Biochemist: The target is an EF-hand domain-containing protein from Malvaceae, possibly just one domain of it.

Target: MGRKFGNTGASGDNKEELKRVFKLYGEKNGVTRLYKDDLKNAFEYLGALMPTYKAASALRYIDTDNSGYISGDELEALVEYARSSGFR

Starting minibinder: MTPEEVFRRIERIYAMALEELGKLEISDEEKERYVQGLINAVSALLKRAAKALEDGDDKLAIKLLLKAKKIVKRFYRFVLRLARIQAALNALHN

Computed backbone of the complex, before any changes:
């Protein structure tokens, strides 16, 4: 997805694309686990201004069991976090 | 005031700047150069802010994020100036 400067903004209907991107960056032998570097790389691909900070923030607010990663079970929360913090 | 509140404000200002930048009648390459300049300007601050957040030092994280916010606001004002110039030039040619 990267930064786009055209007029066609993908708003609320890009939820499935965000999920697909996070799954791609979190693929670990058939399971989804997004560690800090995976999150940083995903956010960089998505065009975030601050991928390192956004990765740290995502873990702090979503990784409530302090595992050090966001699991497939937490993917919906990650997508919502990415959508809301990027556009509000 | 929390680090989350400051961070979301920075993201909102950045998003507004990108929207306005996208409307300018300049190449995507020039737009990307402006954005890269902003990224370069805030990179060290935001890496330090990320570390502070990881360490639970919310006071330091907020301080660093507020410095980054000033830079992002300056960038937004720059983009708005370009947009006003573009609009004035377009009005003269219509």
């Amino acid at each position: 997805m990267g930064r786009k400067f055209g007029n066609t903004g993908a708003s609320g209907d890009n939820k499935e694309e965000l999920k697909r991107v996070f799954k791609l960056y979190g693929e670990k032998n058939g399971v989804t686990r997004l560690y800090k570097d995976d999150l940083k790389n995903a956010f960089e691909y998505l065009g975030a201004l601050m991928p390192t900070y956004k990765a740290a923030s995502a873990l702090r607010y979503i990784d409530t069991d302090n595992s050090g990663y966001i699991s497939g079970d937490e993917l919906e929360a990650l997508v919502e976090y990415a959508r809301s913090s990027g556009f509000r | 005031m929390t680090p989350e509140e400051v961070f979301r404000r920075i993201e909102r200002i950045y998003a507004m700047a990108l929207e306005e930048l996208g409307k300018l009648e300049i190449s995507d390459e020039e737009k990307e150069r402006y954005v890269q300049g902003l990224i370069n300007a805030v990179s060290a601050l935001l890496k330090r802010a990320a570390k502070a957040l990881e360490d639970g030092d919310d006071k330091l994280a907020i301080k660093l994020l507020l410095k980054a916010k000033k830079i992002v606001k300056r960038f937004y004002r720059f983009v708005l100036r370009l947009a006003r110039i573009q609009a004035a030039l377009n009005a003269l040619h219509n």

Structural biologist: Every structure and outcome here is an unverified computed prediction, not a measurement.

Biochemist: Consider the binder edits E to D at position 4, A to E at position 50 and D to L at position 58. Do they raise, lower or preserve predicted binding?

Structural biologist: They lower it. In helix 1, the shorter D4 trades the target's S57 and Y61 for a hydrogen bond to Y53. In helix 2, E50 leaves the target's T52 and Y53 for M50. In helix 3, L58 cannot keep the salt bridge to the target's R60.

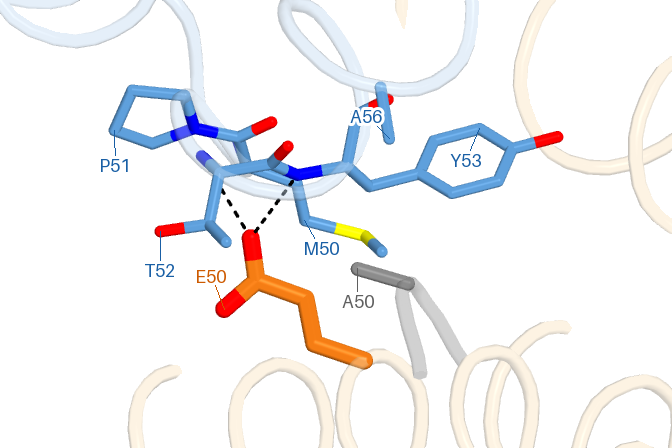
A to E at position 50 near the target's M50, T52 and Y53, with the old side chain gray, the new orange and target residues blue. Dashes in these pictures mark polar contacts in a single prediction; the text counts only contacts that most of the models share.

Biochemist: What is the expected affinity change for Y to W at position 14, L to P at position 38 and E to R at position 54?

Structural biologist: A large decrease, with no reliable bound structure. Y14 and L38 originally rest against the target's L49, and E54 pairs with its K36. Proline may disrupt helix 2, and arginine may repel that lysine.

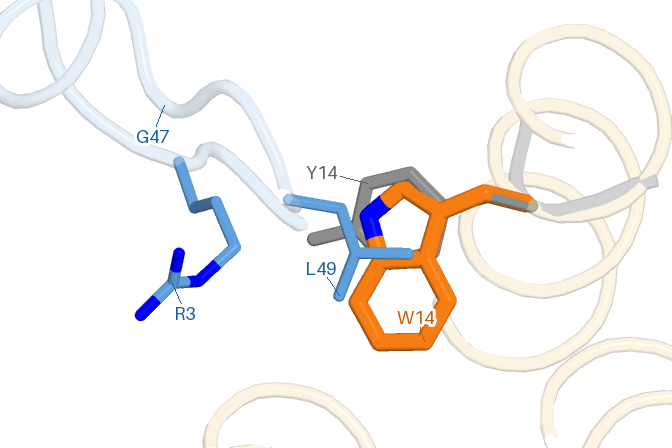
Y to W at position 14, overlaid on the reference pose near the target's R3, G47 and L49.

Biochemist: Is Y to K at position 34, A to D at position 44 and L to Y at position 64 a predicted downgrade?

Structural biologist: Yes, a severe one, with no trustworthy placement. None of the original residues steadily touches the target, so contacts don't explain it. The binder's own fold may suffer.

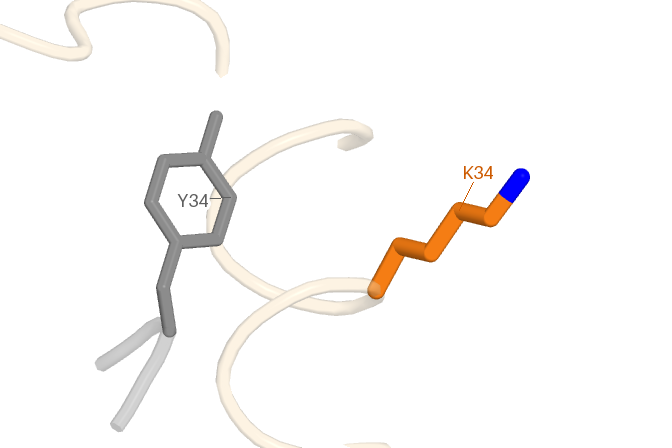
Y to K at position 34, overlaid on the reference pose, with no target residue close enough to draw.

Biochemist: Give a verdict on E to R at position 4 and E to L at position 32: tighter, looser or the same predicted binding?

Structural biologist: Much looser, and the docking is uncertain. In the reference, E4 hydrogen-bonds to the target's S57 and E32 pairs with its R3. Removing both acids may weaken attraction to these basic surroundings.

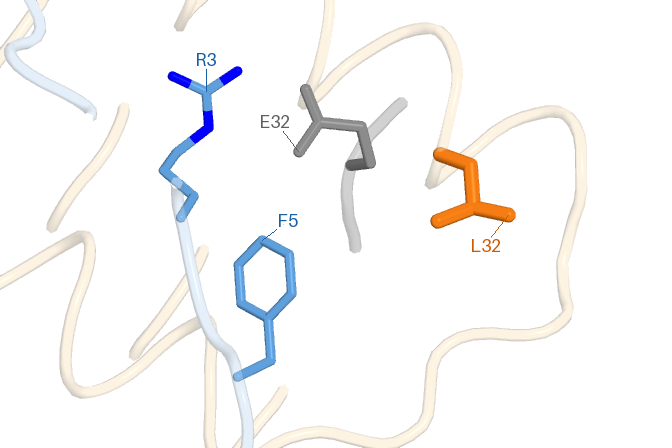
E to L at position 32, overlaid on the reference pose near the target's R3 and F5.

Biochemist: Consider K to S at position 31 and L to K at position 46. What happens to predicted binding?

Structural biologist: It falls sharply, leaving no dependable pose. These helix 2 residues originally lean on the target's F5 and M50, respectively. Serine may be too short, and lysine may suit the methionine's surroundings poorly.

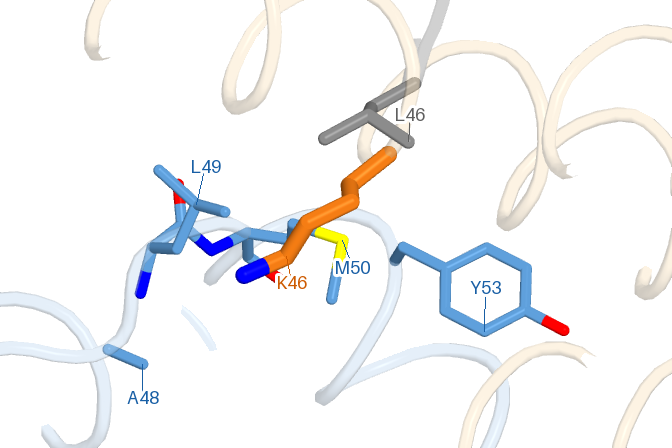
L to K at position 46, overlaid on the reference pose near the target's L49, M50 and Y53.

Biochemist: What affinity change is expected from E to P at position 4, D to A at position 28 and E to P at position 32?

Structural biologist: A decrease. P4 still touches the target's Y61 but cannot hydrogen-bond to S57. P32 exchanges the salt bridge to the target's R3 for contact with F5, which A28 no longer grazes. Both prolines may also strain their helices.

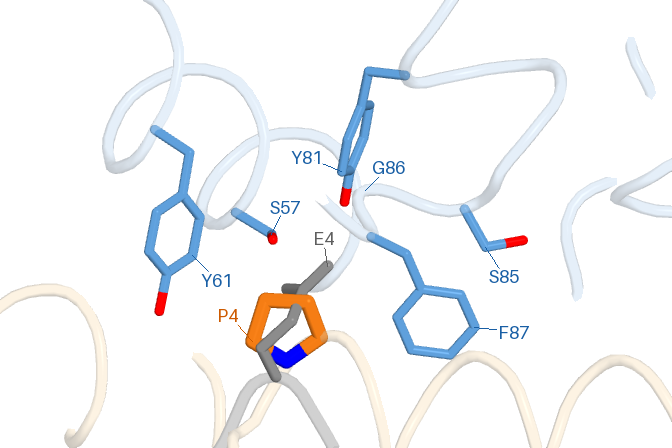
E to P at position 4, near the target's S57 and Y61.

Biochemist: Is D to E at position 28 with A to M at position 50 a predicted downgrade?

Structural biologist: Yes. The pose shifts, and E28 loses a faint contact with the target's F5. Where alanine sits against the target's T52 and Y53, methionine only brushes T52, perhaps because its length fits poorly.

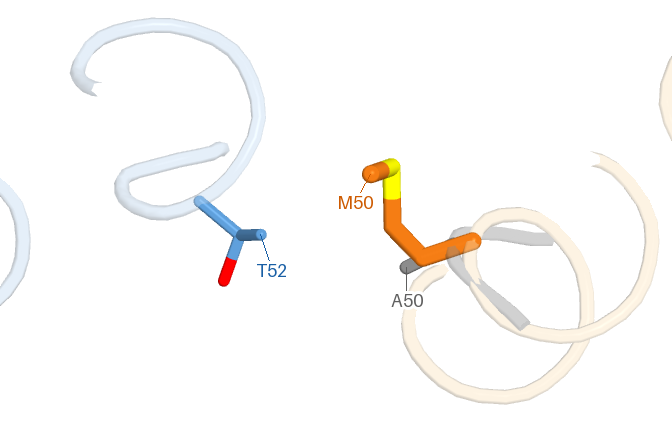
A to M at position 50 near the target's T52, with the old binder overlaid on the new pose.

Biochemist: Your verdict on E to G at position 32, I to Q at position 39 and A to I at position 50?

Structural biologist: Much looser, as modelled. G32 loses the salt bridge to the target's R3, Q39 remains marginal, and I50 keeps the target's T52 and Y53. Contacts hardly explain so large a drop; glycine may destabilize helix 2.

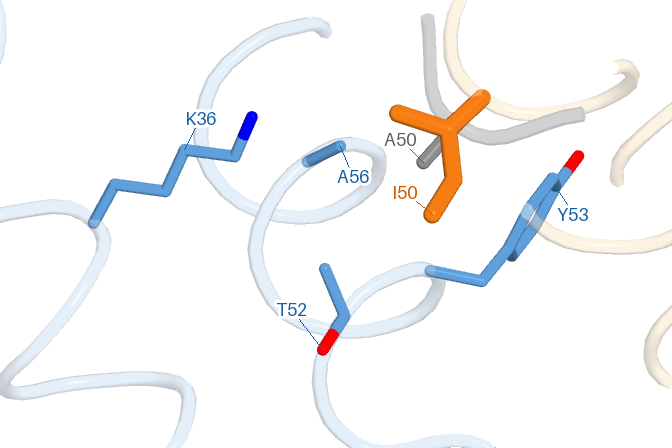
A to I at position 50, near the target's T52, Y53 and A56.

Biochemist: Consider E to L at position 11, L to K at position 18 and E to R at position 54. How does predicted binding respond?

Structural biologist: It drops. K18 only skims the target, while L11 and R54 give up salt bridges to the target's K54 and K36, respectively. Those lysines probably favor acidic partners.

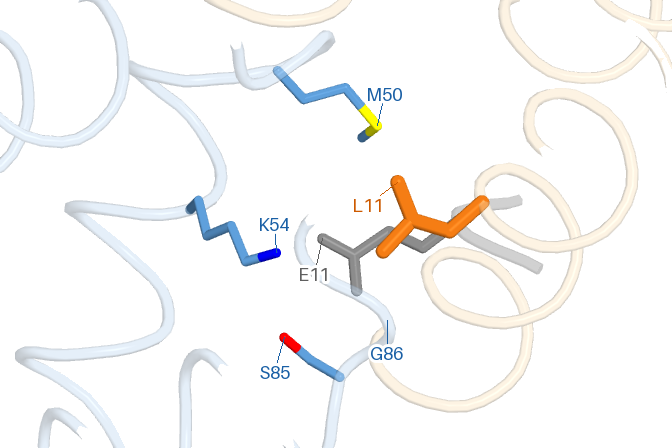
E to L at position 11, near the target's M50, K54 and S85.

Biochemist: What is the expected affinity change for E to Q at position 4, L to M at position 24 and K to E at position 47?

Structural biologist: None to speak of. Q4 keeps the target's Y61 but loses the S57 hydrogen bond, while E47 gains one to the target's T52, possibly compensating. M24, in a loop, makes no steady contact.

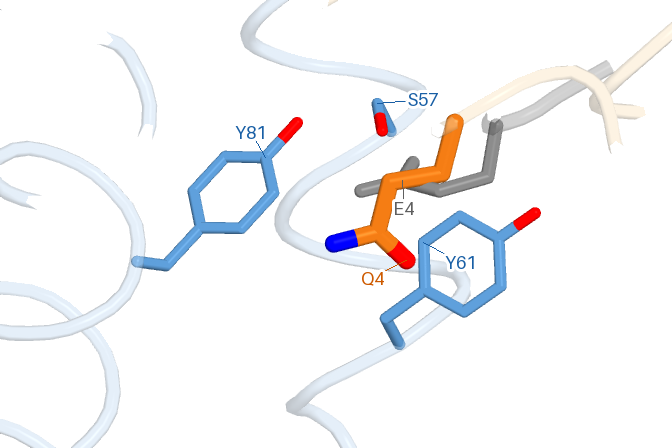
E to Q at position 4, near the target's S57, Y61 and Y81.

Biochemist: Is E to R at position 4, L to G at position 18 and V to P at position 42 a predicted downgrade?

Structural biologist: Yes, a large one, although R4 reaches the target's Y61, Y81 and S84. G18 stays peripheral, and P42 loses a light touch on the target's L49. Glycine and proline may undermine their helices.

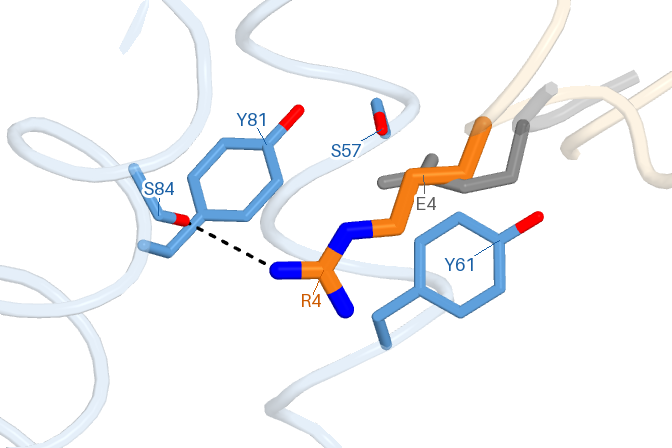
E to R at position 4, near the target's Y61, Y81 and S84.

Biochemist: Your verdict on L to D at position 46, K to E at position 47 and A to L at position 50?

Structural biologist: Tighter, by prediction, so this mutant becomes the reference. D46 keeps contact with the target's M50 and adds hydrogen bonds to the T52 side chain and the backbone of T52 and Y53. Aspartate suits such exposed groups at a helix's start. E47 also bonds to the target's T52, and L50 lies against T52 and A56. Together they seem to outweigh losing the salt bridge from binder D58 to target R60.

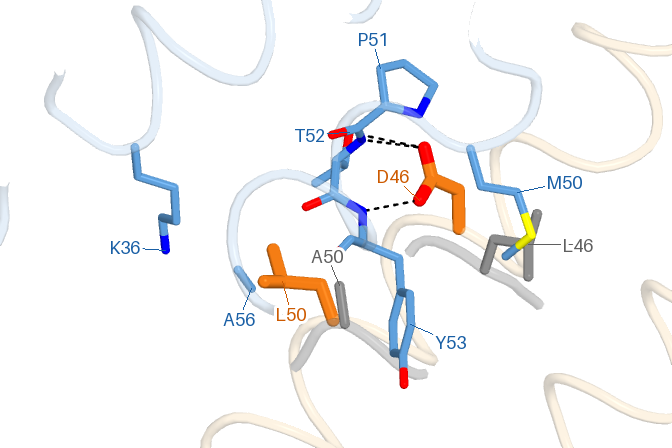
L to D at position 46 and A to L at position 50, near the target's M50, T52, Y53 and A56.

Biochemist: Consider E to N at position 4, Y to K at position 14 and L to M at position 65. Where does predicted binding go?

Structural biologist: Down. N4 moves from the target's S57 and Y61 to K54, S84 and S85, while binder E11 loses its salt bridge to K54. K14 keeps the target's G47 and L49 but loses A48, perhaps for lack of a broad ring. M65 retains leucine's contacts.

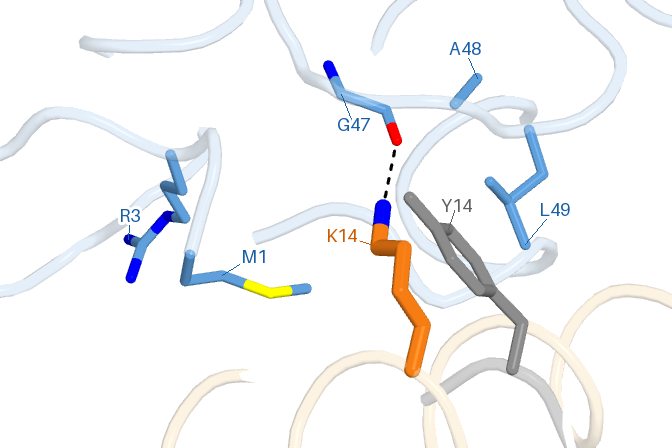
Y to K at position 14, near the target's G47, A48 and L49.

Biochemist: What affinity change is expected from V to I at position 35, I to K at position 39 and E to S at position 47?

Structural biologist: Essentially none. I35 keeps the target's F5 but not R3, and K39 remains marginal. S47 loses the bond to the target's T52, suggesting it is dispensable, though the returning salt bridge to R60 may compensate.

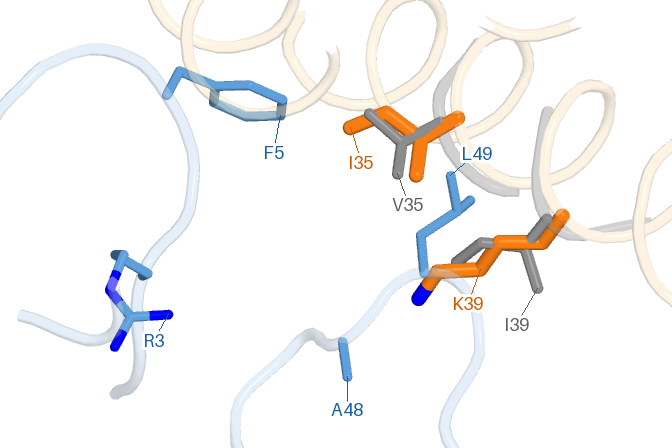
V to I at position 35 and I to K at position 39, near the target's R3, F5, A48 and L49.

Biochemist: Is L to V at position 18 with D to E at position 55 a predicted downgrade?

Structural biologist: No, a lateral move. Position 18 stays hydrophobic and switches from the target's R3 to F5. Neither acid at position 55 steadily touches the target.

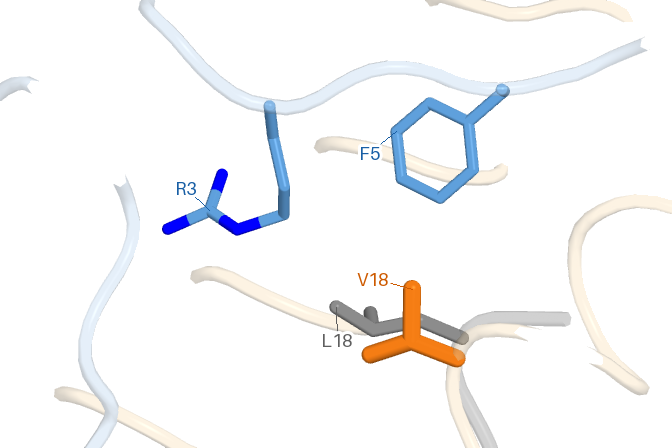
L to V at position 18, near the target's R3 and F5.

Biochemist: Your verdict on F to W at position 7, D to N at position 46 and D to W at position 58?

Structural biologist: Looser, in the prediction. W7 keeps the target's M50, Y53 and K54, and position 58 stays disengaged. N46 loses the bond to the target's T52 backbone, and helix 3 loses contact with M50. Tryptophan's bulk could also be responsible.

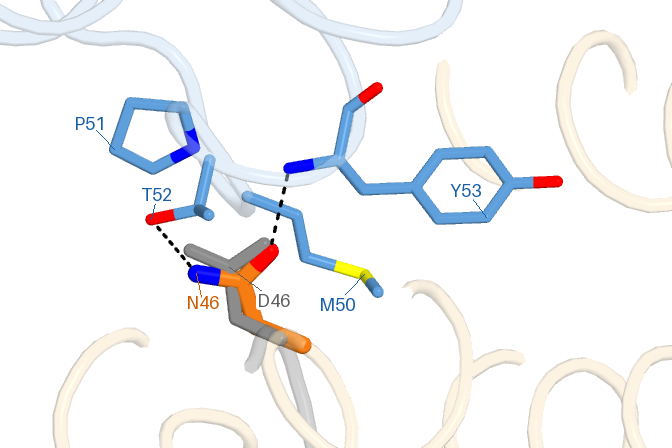
D to N at position 46, near the target's M50, T52 and Y53.

Biochemist: Consider E to D at position 11 and D to S at position 46. Is predicted binding raised, lowered or preserved?

Structural biologist: Preserved. D11 keeps the salt bridge to the target's K54 and adds contact with S85. S46 still touches the target's M50 but loses aspartate's hydrogen bonds, so those appear not to be essential.

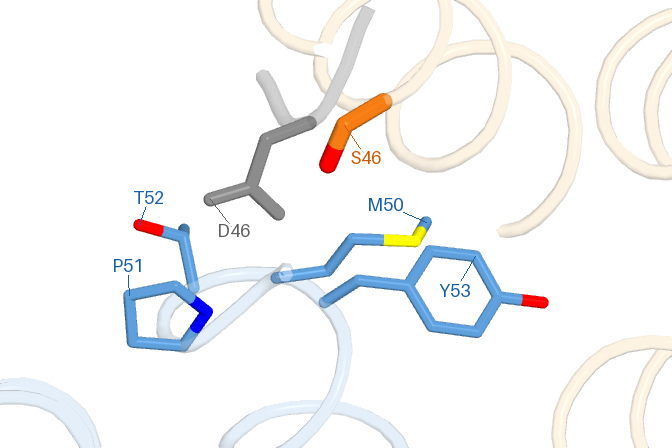
D to S at position 46, near the target's M50, T52 and Y53.

Biochemist: What is the expected affinity change for I to F at position 39 and L to D at position 53?

Structural biologist: An increase, making this the reference. Where isoleucine only grazes the target, F39 covers its G47, A48 and L49. Leucine merely rests against the target's Y53 and R60, whereas D53 adds a hydrogen bond to the tyrosine and a salt bridge to the arginine. Binder E47 also pairs with the target's K40.

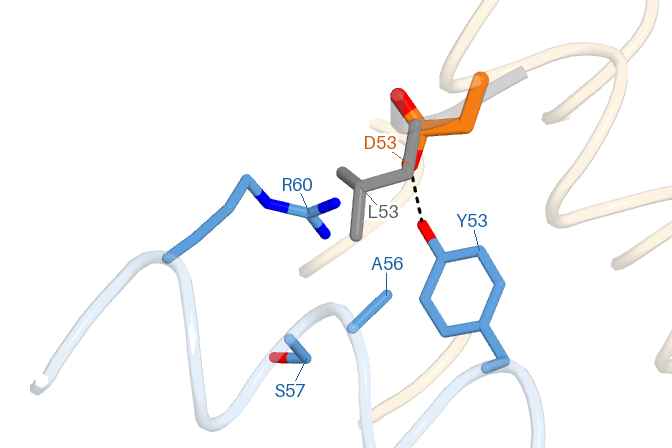
L to D at position 53, near the target's Y53 and R60.

Biochemist: Is L to K at position 18, F to I at position 39 and A to K at position 87 a predicted downgrade?

Structural biologist: No, about level. K18 rests on the target's F5, and K87 makes no steady contact. I39 keeps only the target's L49, hinting that D53 matters more than F39, though K18 could mask a loss.

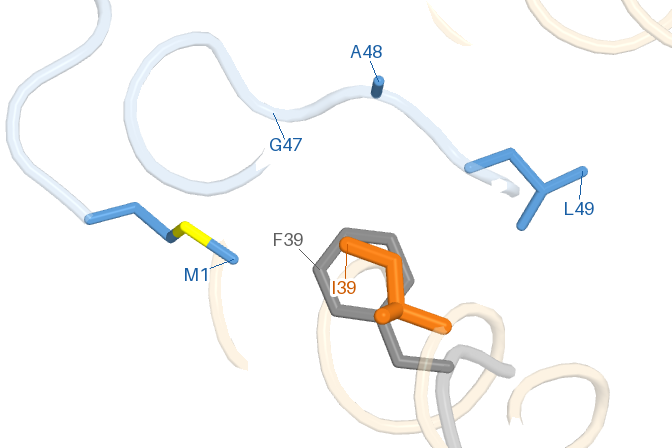
F to I at position 39, near the target's G47, A48 and L49.

Biochemist: Which design is best overall?

Structural biologist: The reference carrying F39, D46, E47, L50 and D53. It is predicted to bind far better than the start, with a confidently modelled interface.

Final design: MTPEEVFRRIERIYAMALEELGKLEISDEEKERYVQGLFNAVSALDERALKADEDGDDKLAIKLLLKAKKIVKRFYRFVLRLARIQAALNALHN

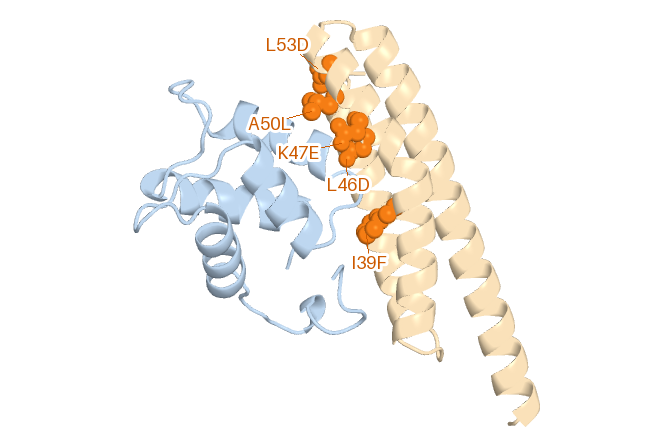
The final complex, with the target pale blue, the binder pale orange and side chains that differ from the start as orange spheres.

Biochemist: What does this target want from a binder?

Structural biologist: The predictions favor a hydrophobic core contact edged with acids. Binder F7, I10, Y14, L38, F39, V42, L65, A68 and V72 surround the target's L49 and M50, while L21 and V35 meet its F5. Binder L50 covers the target's T52, Y53 and A56, beside a small polar residue, aspartate or serine, at position 46.

Acids at binder positions 4 and 53 face the target's R60, and those at 11, 47 and 54 face its K54, K40 and K36, respectively. Positions 18 and 39 tolerate some variety.

Since the edits come in groups, individual credit is uncertain. Still, the predictions disfavor proline or glycine within helices, lysine at position 46, and replacing the acids at positions 4, 11, 32 and 54 with basic or nonpolar side chains.